# Designing a minibinder for V-type ATP synthase subunit E

The target was V-type ATP synthase subunit E from an unclassified Vulcanisaeta.

Target sequence: MDKYSSTLENVDKELNMEREYRLYDEMMKGKRERLKILEDAYAEVVRRIKERISSMRGTDDYKKFLKNSIVWAMSIIGSRELVITVSKVDEDLAREISTELGLNATINTMDEDILGAIVASADGSIRVDATLDSRLRLMEHQIKTLLANLASSG

Starting minibinder: MSAKEKLKEIKNKLEEYIKKFDNLDPEGKKKILEEFKENLKEFFKLLKKEDGKPTKELIDALKVIADFLLRLILSPPLEVYEKMNK

Modelled complex:
């Protein structure tokens, strides 16, 4: 009797293991190029990071993330006269951050669910992509260095 | 030591890193990054030597790496921006 109940409850676990075996199988068959293994691991790490940050909305950690993005972009632009574009759900938070930083900023929103901000000078001459996607791209070398032994294990 | 045991060690150290990371100066943050890199290198060496079924340990390692990088992202140290801007 326990085995029948256990089998039904394990269906979801078996589906999860199938996804995990797919990644393992790619790495162990010896048909995979080292670059492909590294790129697959990199993509999975990036995907998990995006999931984690998206799930943090409504927390102080997410506010720190958005504020750091705006501060970084402001340092590049060199002005407190800005246009800050965020996802609609981040509008109130962006206004709060702008007040805390003493910015003279117009807050625009977009329907696309982006993480972070796109920041421009008020005259539009400088535009900085301070989204999570952009930041992860800038960190690509560091991420791949942490993963490098996967590629070297040949 | 097994790859599984080494990964548990790394996970435990990550909990310590999370508590310290935001309060460390840039040199302290670099030291933690290098320690994490070295521990991962040892984990992968152990995983490579083992003939067992390392699929769960590899997936767990990717999760540990993502958790560490999340801390870097939430606490953007000035040295990271300086390296990226050069």
């Amino acid at each position: 009797m326990d085995k029948y109940s256990s089998t039904l409850e394990n269906v979801d676990k078996e589906l999860n293991m199938e996804r995990e075996y797919r990644l393992y199988d790619e790495m162990m068959k010896g048909k995979r190029e080292r670059l492909k293994i590294l790129e697959d691991a990199y993509a999975e790490v990036v995907r998990r990071i995006k999931e984690r940050i998206s799930s943090m909305r409504g927390t102080d950690d997410y506010k720190k993330f958005l504020k750091n993005s705006i501060v970084w972009a402001m340092s590049i632009i060199g002005s407190r006269e800005l246009v800050i574009t965020v996802s609609k759900v981040d509008e109130d938070l962006a206004r709060e951050i702008s007040t805390e930083l003493g910015l003279n900023a117009t807050i625009n929103t977009m329907d696309e669910d982006i993480l972070g901000a796109i920041v421009a000078s008020a005259d539009g001459s400088i535009r900085v992509d301070a989204t999570l996607d952009s930041r992860l791209r800038l960190m690509e070398h560091q991420i791949k260095t942490l993963l490098a032994n996967l590629a070297s294990s040949g | 030591m097994s790859a599984k045991e080494k990964l548990k060690e790394i996970k435990n150290k990550l909990e310590e890193y999370i508590k310290k990371f935001d309060n460390l100066d840039p040199e302290g943050k670099k030291k933690i990054l290098e320690e994490f890199k070295e521990n991962l290198k040892e984990f992968f060496k152990l995983l490579k030597k083992e003939d067992g079924k390392p699929t769960k340990e590899l997936i767990d390692a990717l999760k540990v790496i993502a958790d560490f990088l999340l801390r870097l992202i939430l606490s953007p140290p000035l040295e990271v921006y300086e390296k990226m801007n050069k």

All structures and effects on binding are estimates from computer prediction, not measured results.

## 1. L70V and L74I

In the presence of L70V and L74I, both in the binder's third helix, predicted binding appeared enhanced. V70 kept leucine's contacts with target R52, I53 and M56 and added I49. I74 left target M56, stayed against D61, reached F65 and formed a backbone hydrogen bond to N68. Binder D22 also settled against target K64.

Valine and isoleucine branch close to the backbone, which may suit this largely hydrophobic patch, although neither substitution could be credited alone. This candidate became the running best.

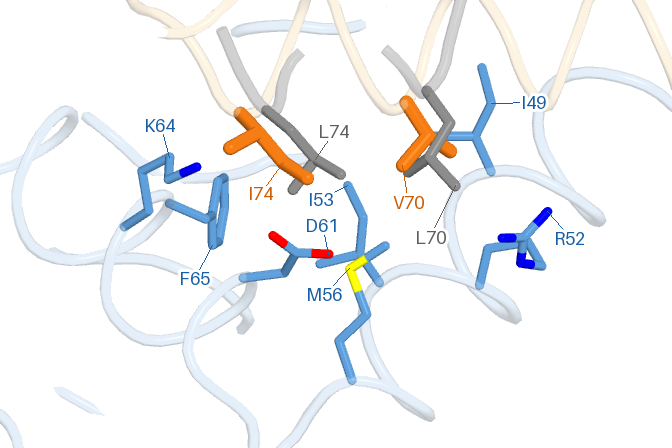
L70V and L74I near target I49, R52, I53, M56, D61 and F65, with old side chains in gray, new ones in orange and target residues in blue. Here and below, any dashes link polar atoms that lie close in one sampled model; a bond that most other predictions lack is treated as absent in the text.

## 2. I73V

Next to the running best, the I73V variant was predicted to bind equally well. This third-helix valine retained target F65, L132 and M139 but lost I49 and I53. Binder I74 picked up target I53, and the backbone of binder L72 hydrogen-bonded to target R135, perhaps offsetting the losses. I73 was kept.

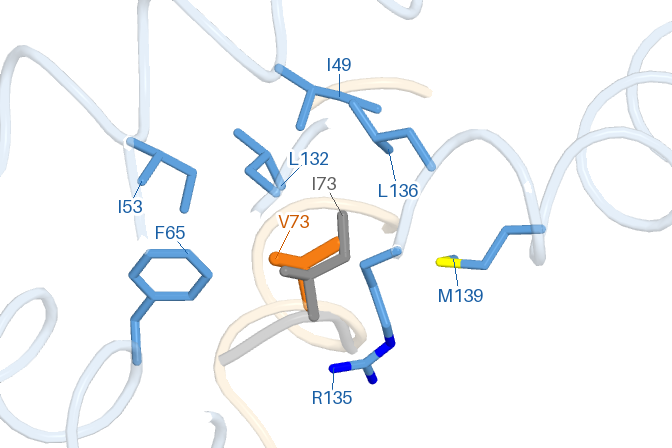
I73V among target I49, I53, F65, L132 and M139.

## 3. K63E and I74F

With K63E and I74F in the third helix, affinity was expected to decrease. Binder K63 had lain against target R48, whereas glutamate only grazed it despite the complementary charge. F74 added target I53 and M56, but binder V70 lost M56, I73 lost target I49, and D67 lost a salt bridge to target R48. The bulky ring may have displaced its neighbors. Neither substitution was retained.

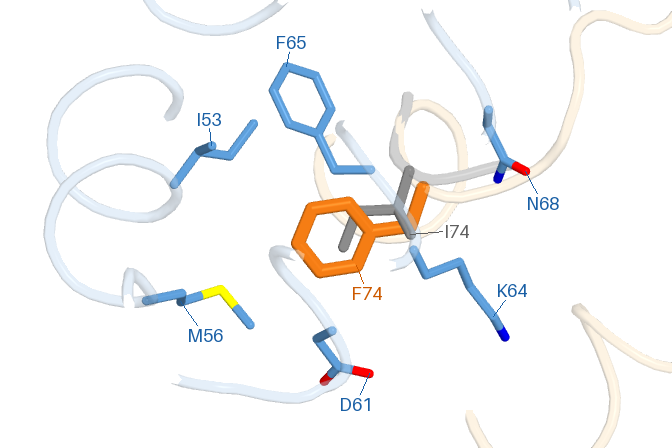
I74F beside target I53, M56, D61, F65 and N68.

## 4. V70L and I74F

As for V70L with I74F, the binder ended up binding far worse in the prediction. No reliable bound arrangement emerged, so the new contacts could not be read. Positions 70 and 74 lie a helical turn apart, and enlarging both plausibly overfilled the space along target I53, M56 and F65. V70 and I74 stayed.

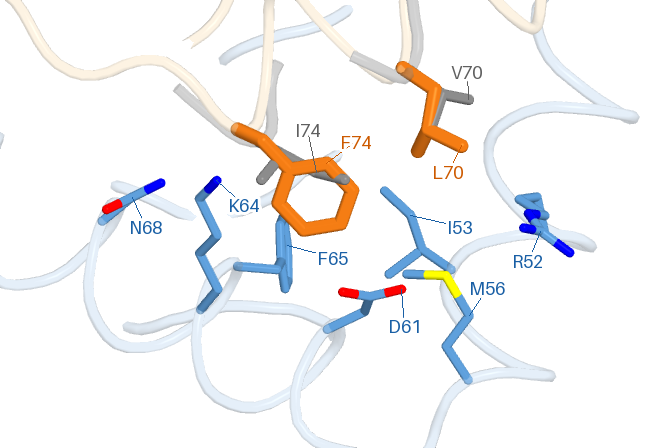
V70L and I74F with target R52, I53, M56, D61 and F65.

## 5. L58I

In the presence of L58I, in the third helix, modelled binding appeared enhanced. Both isomers rested on target L150, and the only contact change elsewhere was that binder D22 stopped packing against target K64. Isoleucine's shape may have fitted better, but the contacts did not explain the gain. This candidate became the running best.

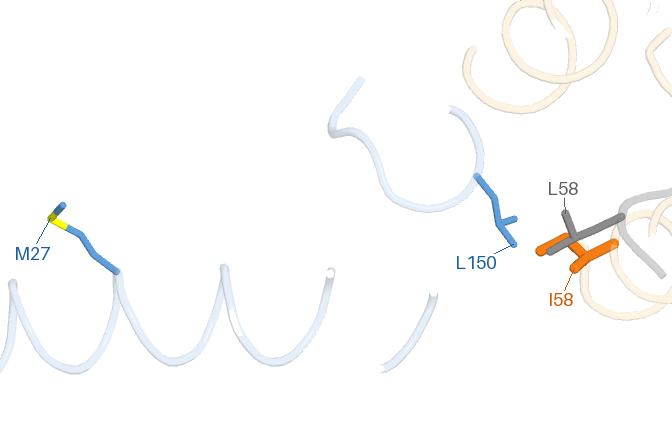
L58I near target M27 and L150.

## 6. E34K

The E34K variant was predicted to bind as well as the running best. Neither residue at this second-helix position touched the target consistently, which probably explained why reversing the charge was tolerated. Binder R71 came near the similarly charged target K64 without evident cost. The substitution was dropped.

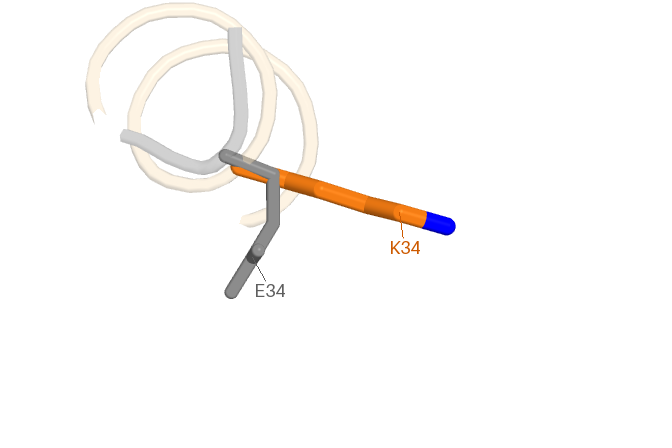
E34K, with no target residue close enough to draw.

## 7. F44I

With F44I, in the second helix, computed affinity decreased. Isoleucine still touched target N149 and L150, but binder F36 lost target L146 and binder I58 lost target L150. Binder D22 also approached target D61, another negative charge. The broad aromatic ring may have supported the surrounding packing in a way that isoleucine could not. F44 was kept.

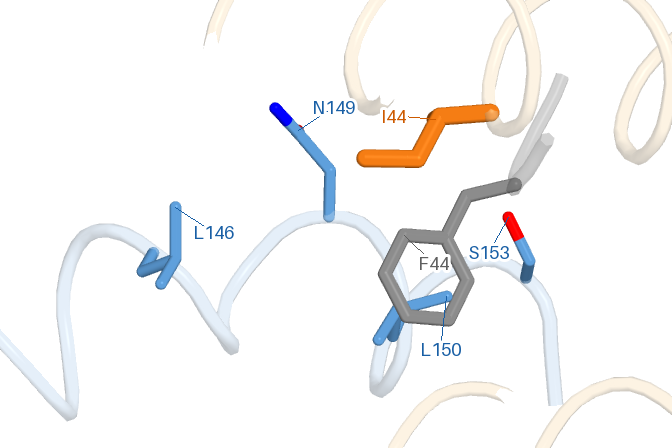
F44I near target L146, N149 and L150.

## 8. D22E and K63L

As for D22E and K63L, the binder came out with weaker predicted binding. In the first helix, E22 preserved the salt bridge to target K64, but the longer side chain lay near target D61, a possible source of repulsion. L63 packed against target R48 as lysine had. Binder F36 lost target L146, and binder I65 lost target V45. The cost could not be assigned to either substitution, and both were discarded.

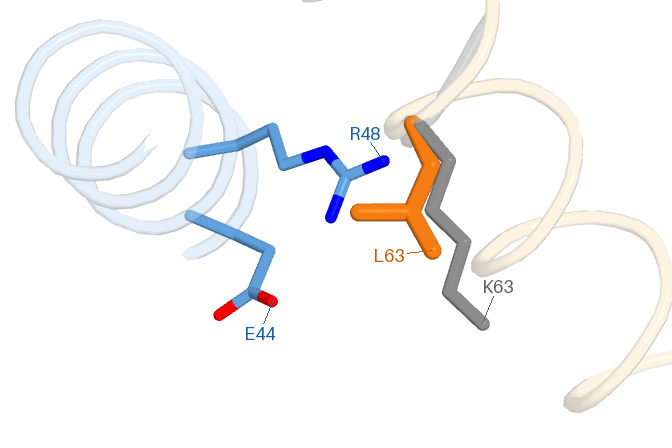
K63L beside target E44 and R48.

## 9. F36H and L62Y

In the presence of F36H and L62Y, predicted binding appeared greatly diminished. In the second helix, the more polar H36 gave up phenylalanine's contact with target L146. In the third, L62 had nestled against target A41, E44 and V45, whereas tyrosine retained only V45.

The binder shifted on the target. Its F43 reached target L146, but its L40 lost that residue, its F44 lost target N149, and the salt bridge from its D22 to target K64 broke. Added polarity at 36, added bulk at 62, or both may have been responsible. The running best stood.

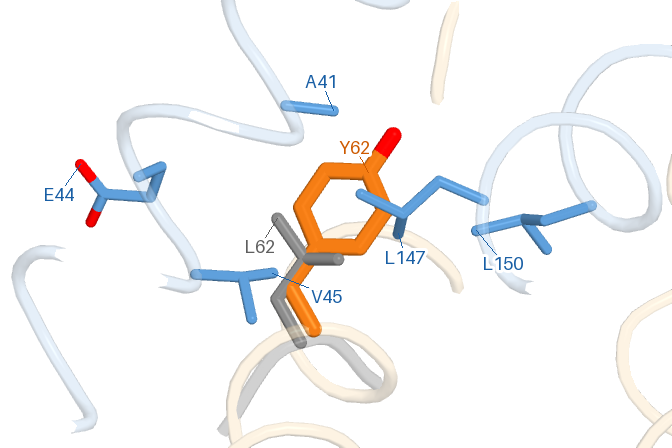
L62Y near target A41, E44 and V45.

## 10. K48S and N85T

Next to the running best, the variant with K48S and N85T bound equally well in the model. Binder K48, in the second helix, had hydrogen-bonded to target S152, while the shorter serine simply touched target S153. Position 85, in the fourth helix, made no lasting contact before or after. Hydrogen bonds to the target's tail, probably exposed to water, seemed to contribute little. Neither substitution was kept.

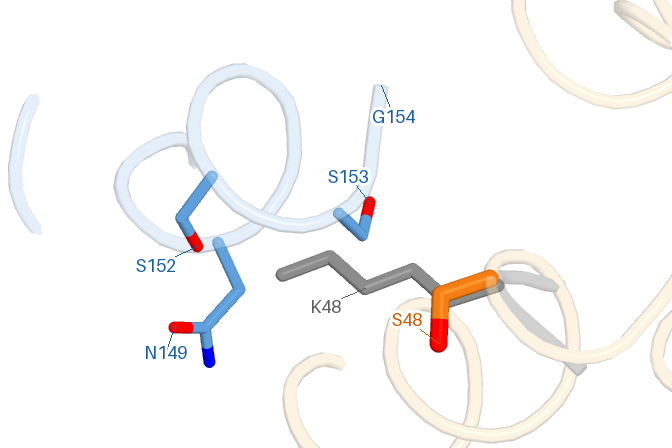
K48S near target S152, S153 and G154.

## 11. I18K and K53D

With I18K in the binder's first helix and K53D in one of its loops, affinity was expected to increase. Neither position had a persistent target contact before or after, so the interface offered no explanation. An indirect effect on the binder's fold or charge distribution was possible. Both substitutions entered the running best.

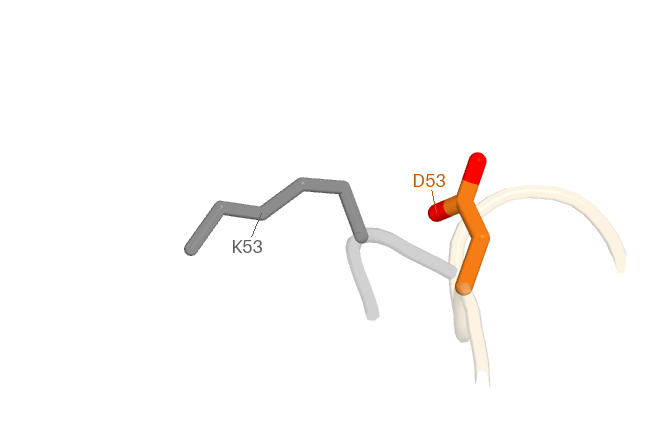
K53D, with no target residue close enough to draw.

## 12. F44Y and K86E

As for F44Y and K86E, the binder was predicted to bind about as well as before. Tyrosine preserved the ring's packing on target N149 and L150 and added a hydrogen bond to the backbone of target L146. That bond may only have repaid the cost of taking a hydroxyl out of water. The binder's last residue, 86, stayed out of steady contact. The pair was not adopted.

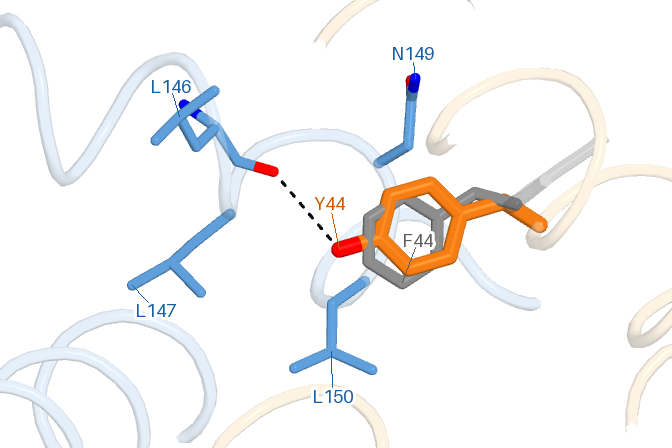
F44Y near target L146, N149 and L150.

## 13. M84F

In the presence of M84F, in the fourth helix, computed binding appeared unaffected. Binder M84 had touched target L138 and M139 in the starting design but no longer engaged the target in the running best. Phenylalanine found no stable partner either, so its larger hydrophobic surface apparently went unused. M84 remained.

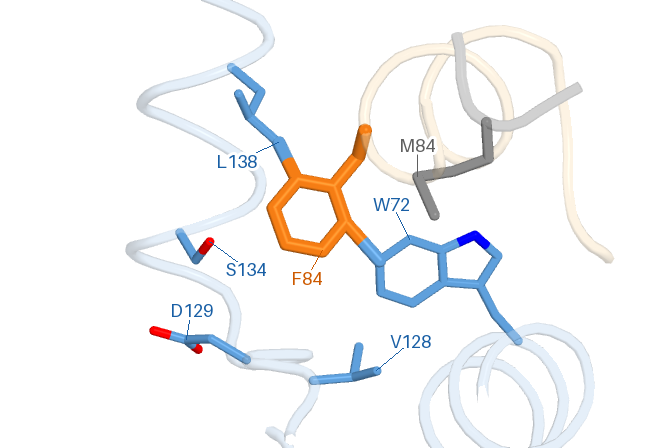
M84F, with the old binder laid onto the new pose, shown with target W72, S134 and L138.

## 14. F44Y and M84L

The variant with F44Y and M84L matched the running best in predicted binding. Y44 again packed on target N149 and L150 and hydrogen-bonded to the L146 backbone. L84, like methionine, had no regular target contact. Position 44 thus seemed to accept either aromatic ring, and the running best was unchanged.

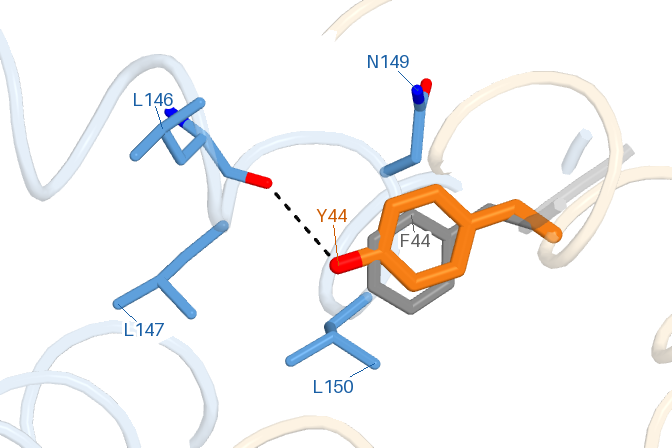
F44Y beside target L146, N149 and L150.

## 15. A66D and I74F

With A66D and I74F in the third helix, affinity was expected to fall sharply. Binder A66 had packed on target R48, and aspartate formed a salt bridge with it, but binder L62 lost target A41 and V45. F74 kept isoleucine's contacts except target K64.

A larger, charged residue at 66 may have pried the helices apart. Every candidate containing F74 had also fared worse, which cast suspicion on the ring, although it was never tested alone. Both substitutions were rejected.

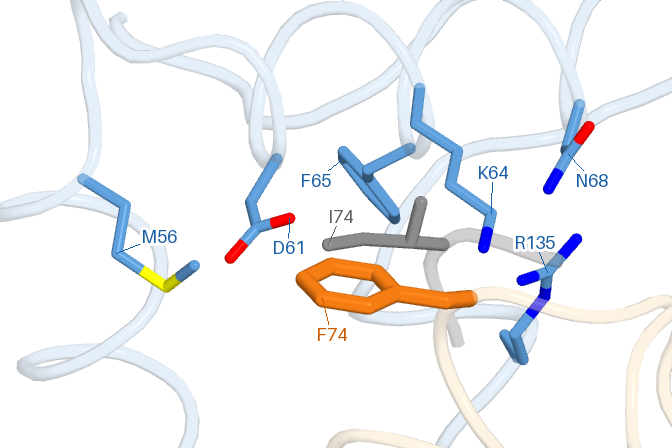
I74F near target M56, D61, K64, F65 and N68.

## 16. F44Y and E79K

As for F44Y and E79K, modelled binding ended up about the same. Y44 repeated its packing on target N149 and L150 and its hydrogen bond to the L146 backbone. Position 79, in the fourth helix, had no sustained target contact with either charge. Neither substitution was carried forward.

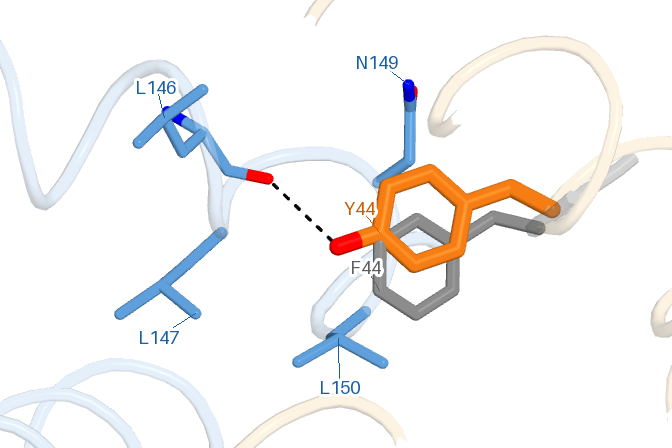
F44Y with target L146, L147, N149 and L150.

## The final design

Candidate 11 was the best overall, carrying I18K, K53D, L58I, L70V and L74I. It was predicted to bind far better than the starting design, with a confidently modelled interface.

Final sequence: MSAKEKLKEIKNKLEEYKKKFDNLDPEGKKKILEEFKENLKEFFKLLKKEDGDPTKEIIDALKVIADFLVRLIISPPLEVYEKMNK

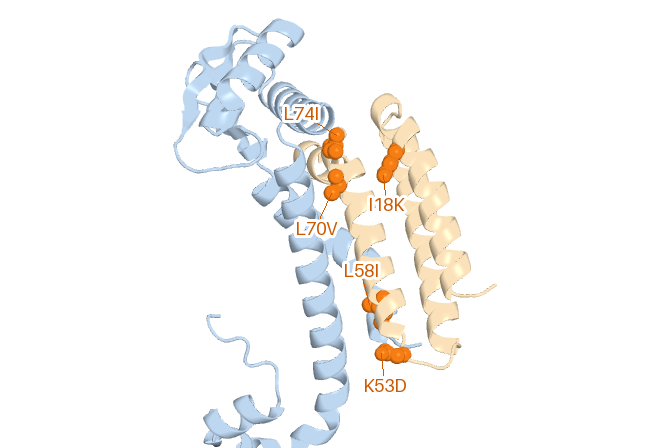
The final complex, with the target in pale blue, the binder in pale orange and side chains that differ from the start as orange spheres.

## What the predictions favored

The predictions favored a binder whose third helix laid aliphatic side chains along the target's helices. Binder I58 met target L150, L62 and I65 met target V45, and L69 met target I49, I143 and L146. Binder V70 and I74 together covered the patch around target I53, M56 and F65. Binder I73 reached target L132 and M139, with valine also tolerated.

In the second helix, binder F36 and L40 covered target L146, and position 44 favored phenylalanine or tyrosine over isoleucine against target N149 and L150. Salt bridges joined binder D22, D67 and R71 to target K64, R52 and D61, respectively, although none was tested alone. Binder K18 and D53 helped as a pair for unclear reasons, while the changes tried at 34, 48, 79, 84, 85 and 86 made little difference.

The predictions argued against phenylalanine at 74, especially alongside leucine at 70 or aspartate at 66, against H36 with Y62, and against E22 with L63, with the caveat that these were judged only in combination. New hydrogen bonds and salt bridges did not reliably improve predicted binding, and preserving the close hydrophobic fit seemed to matter more.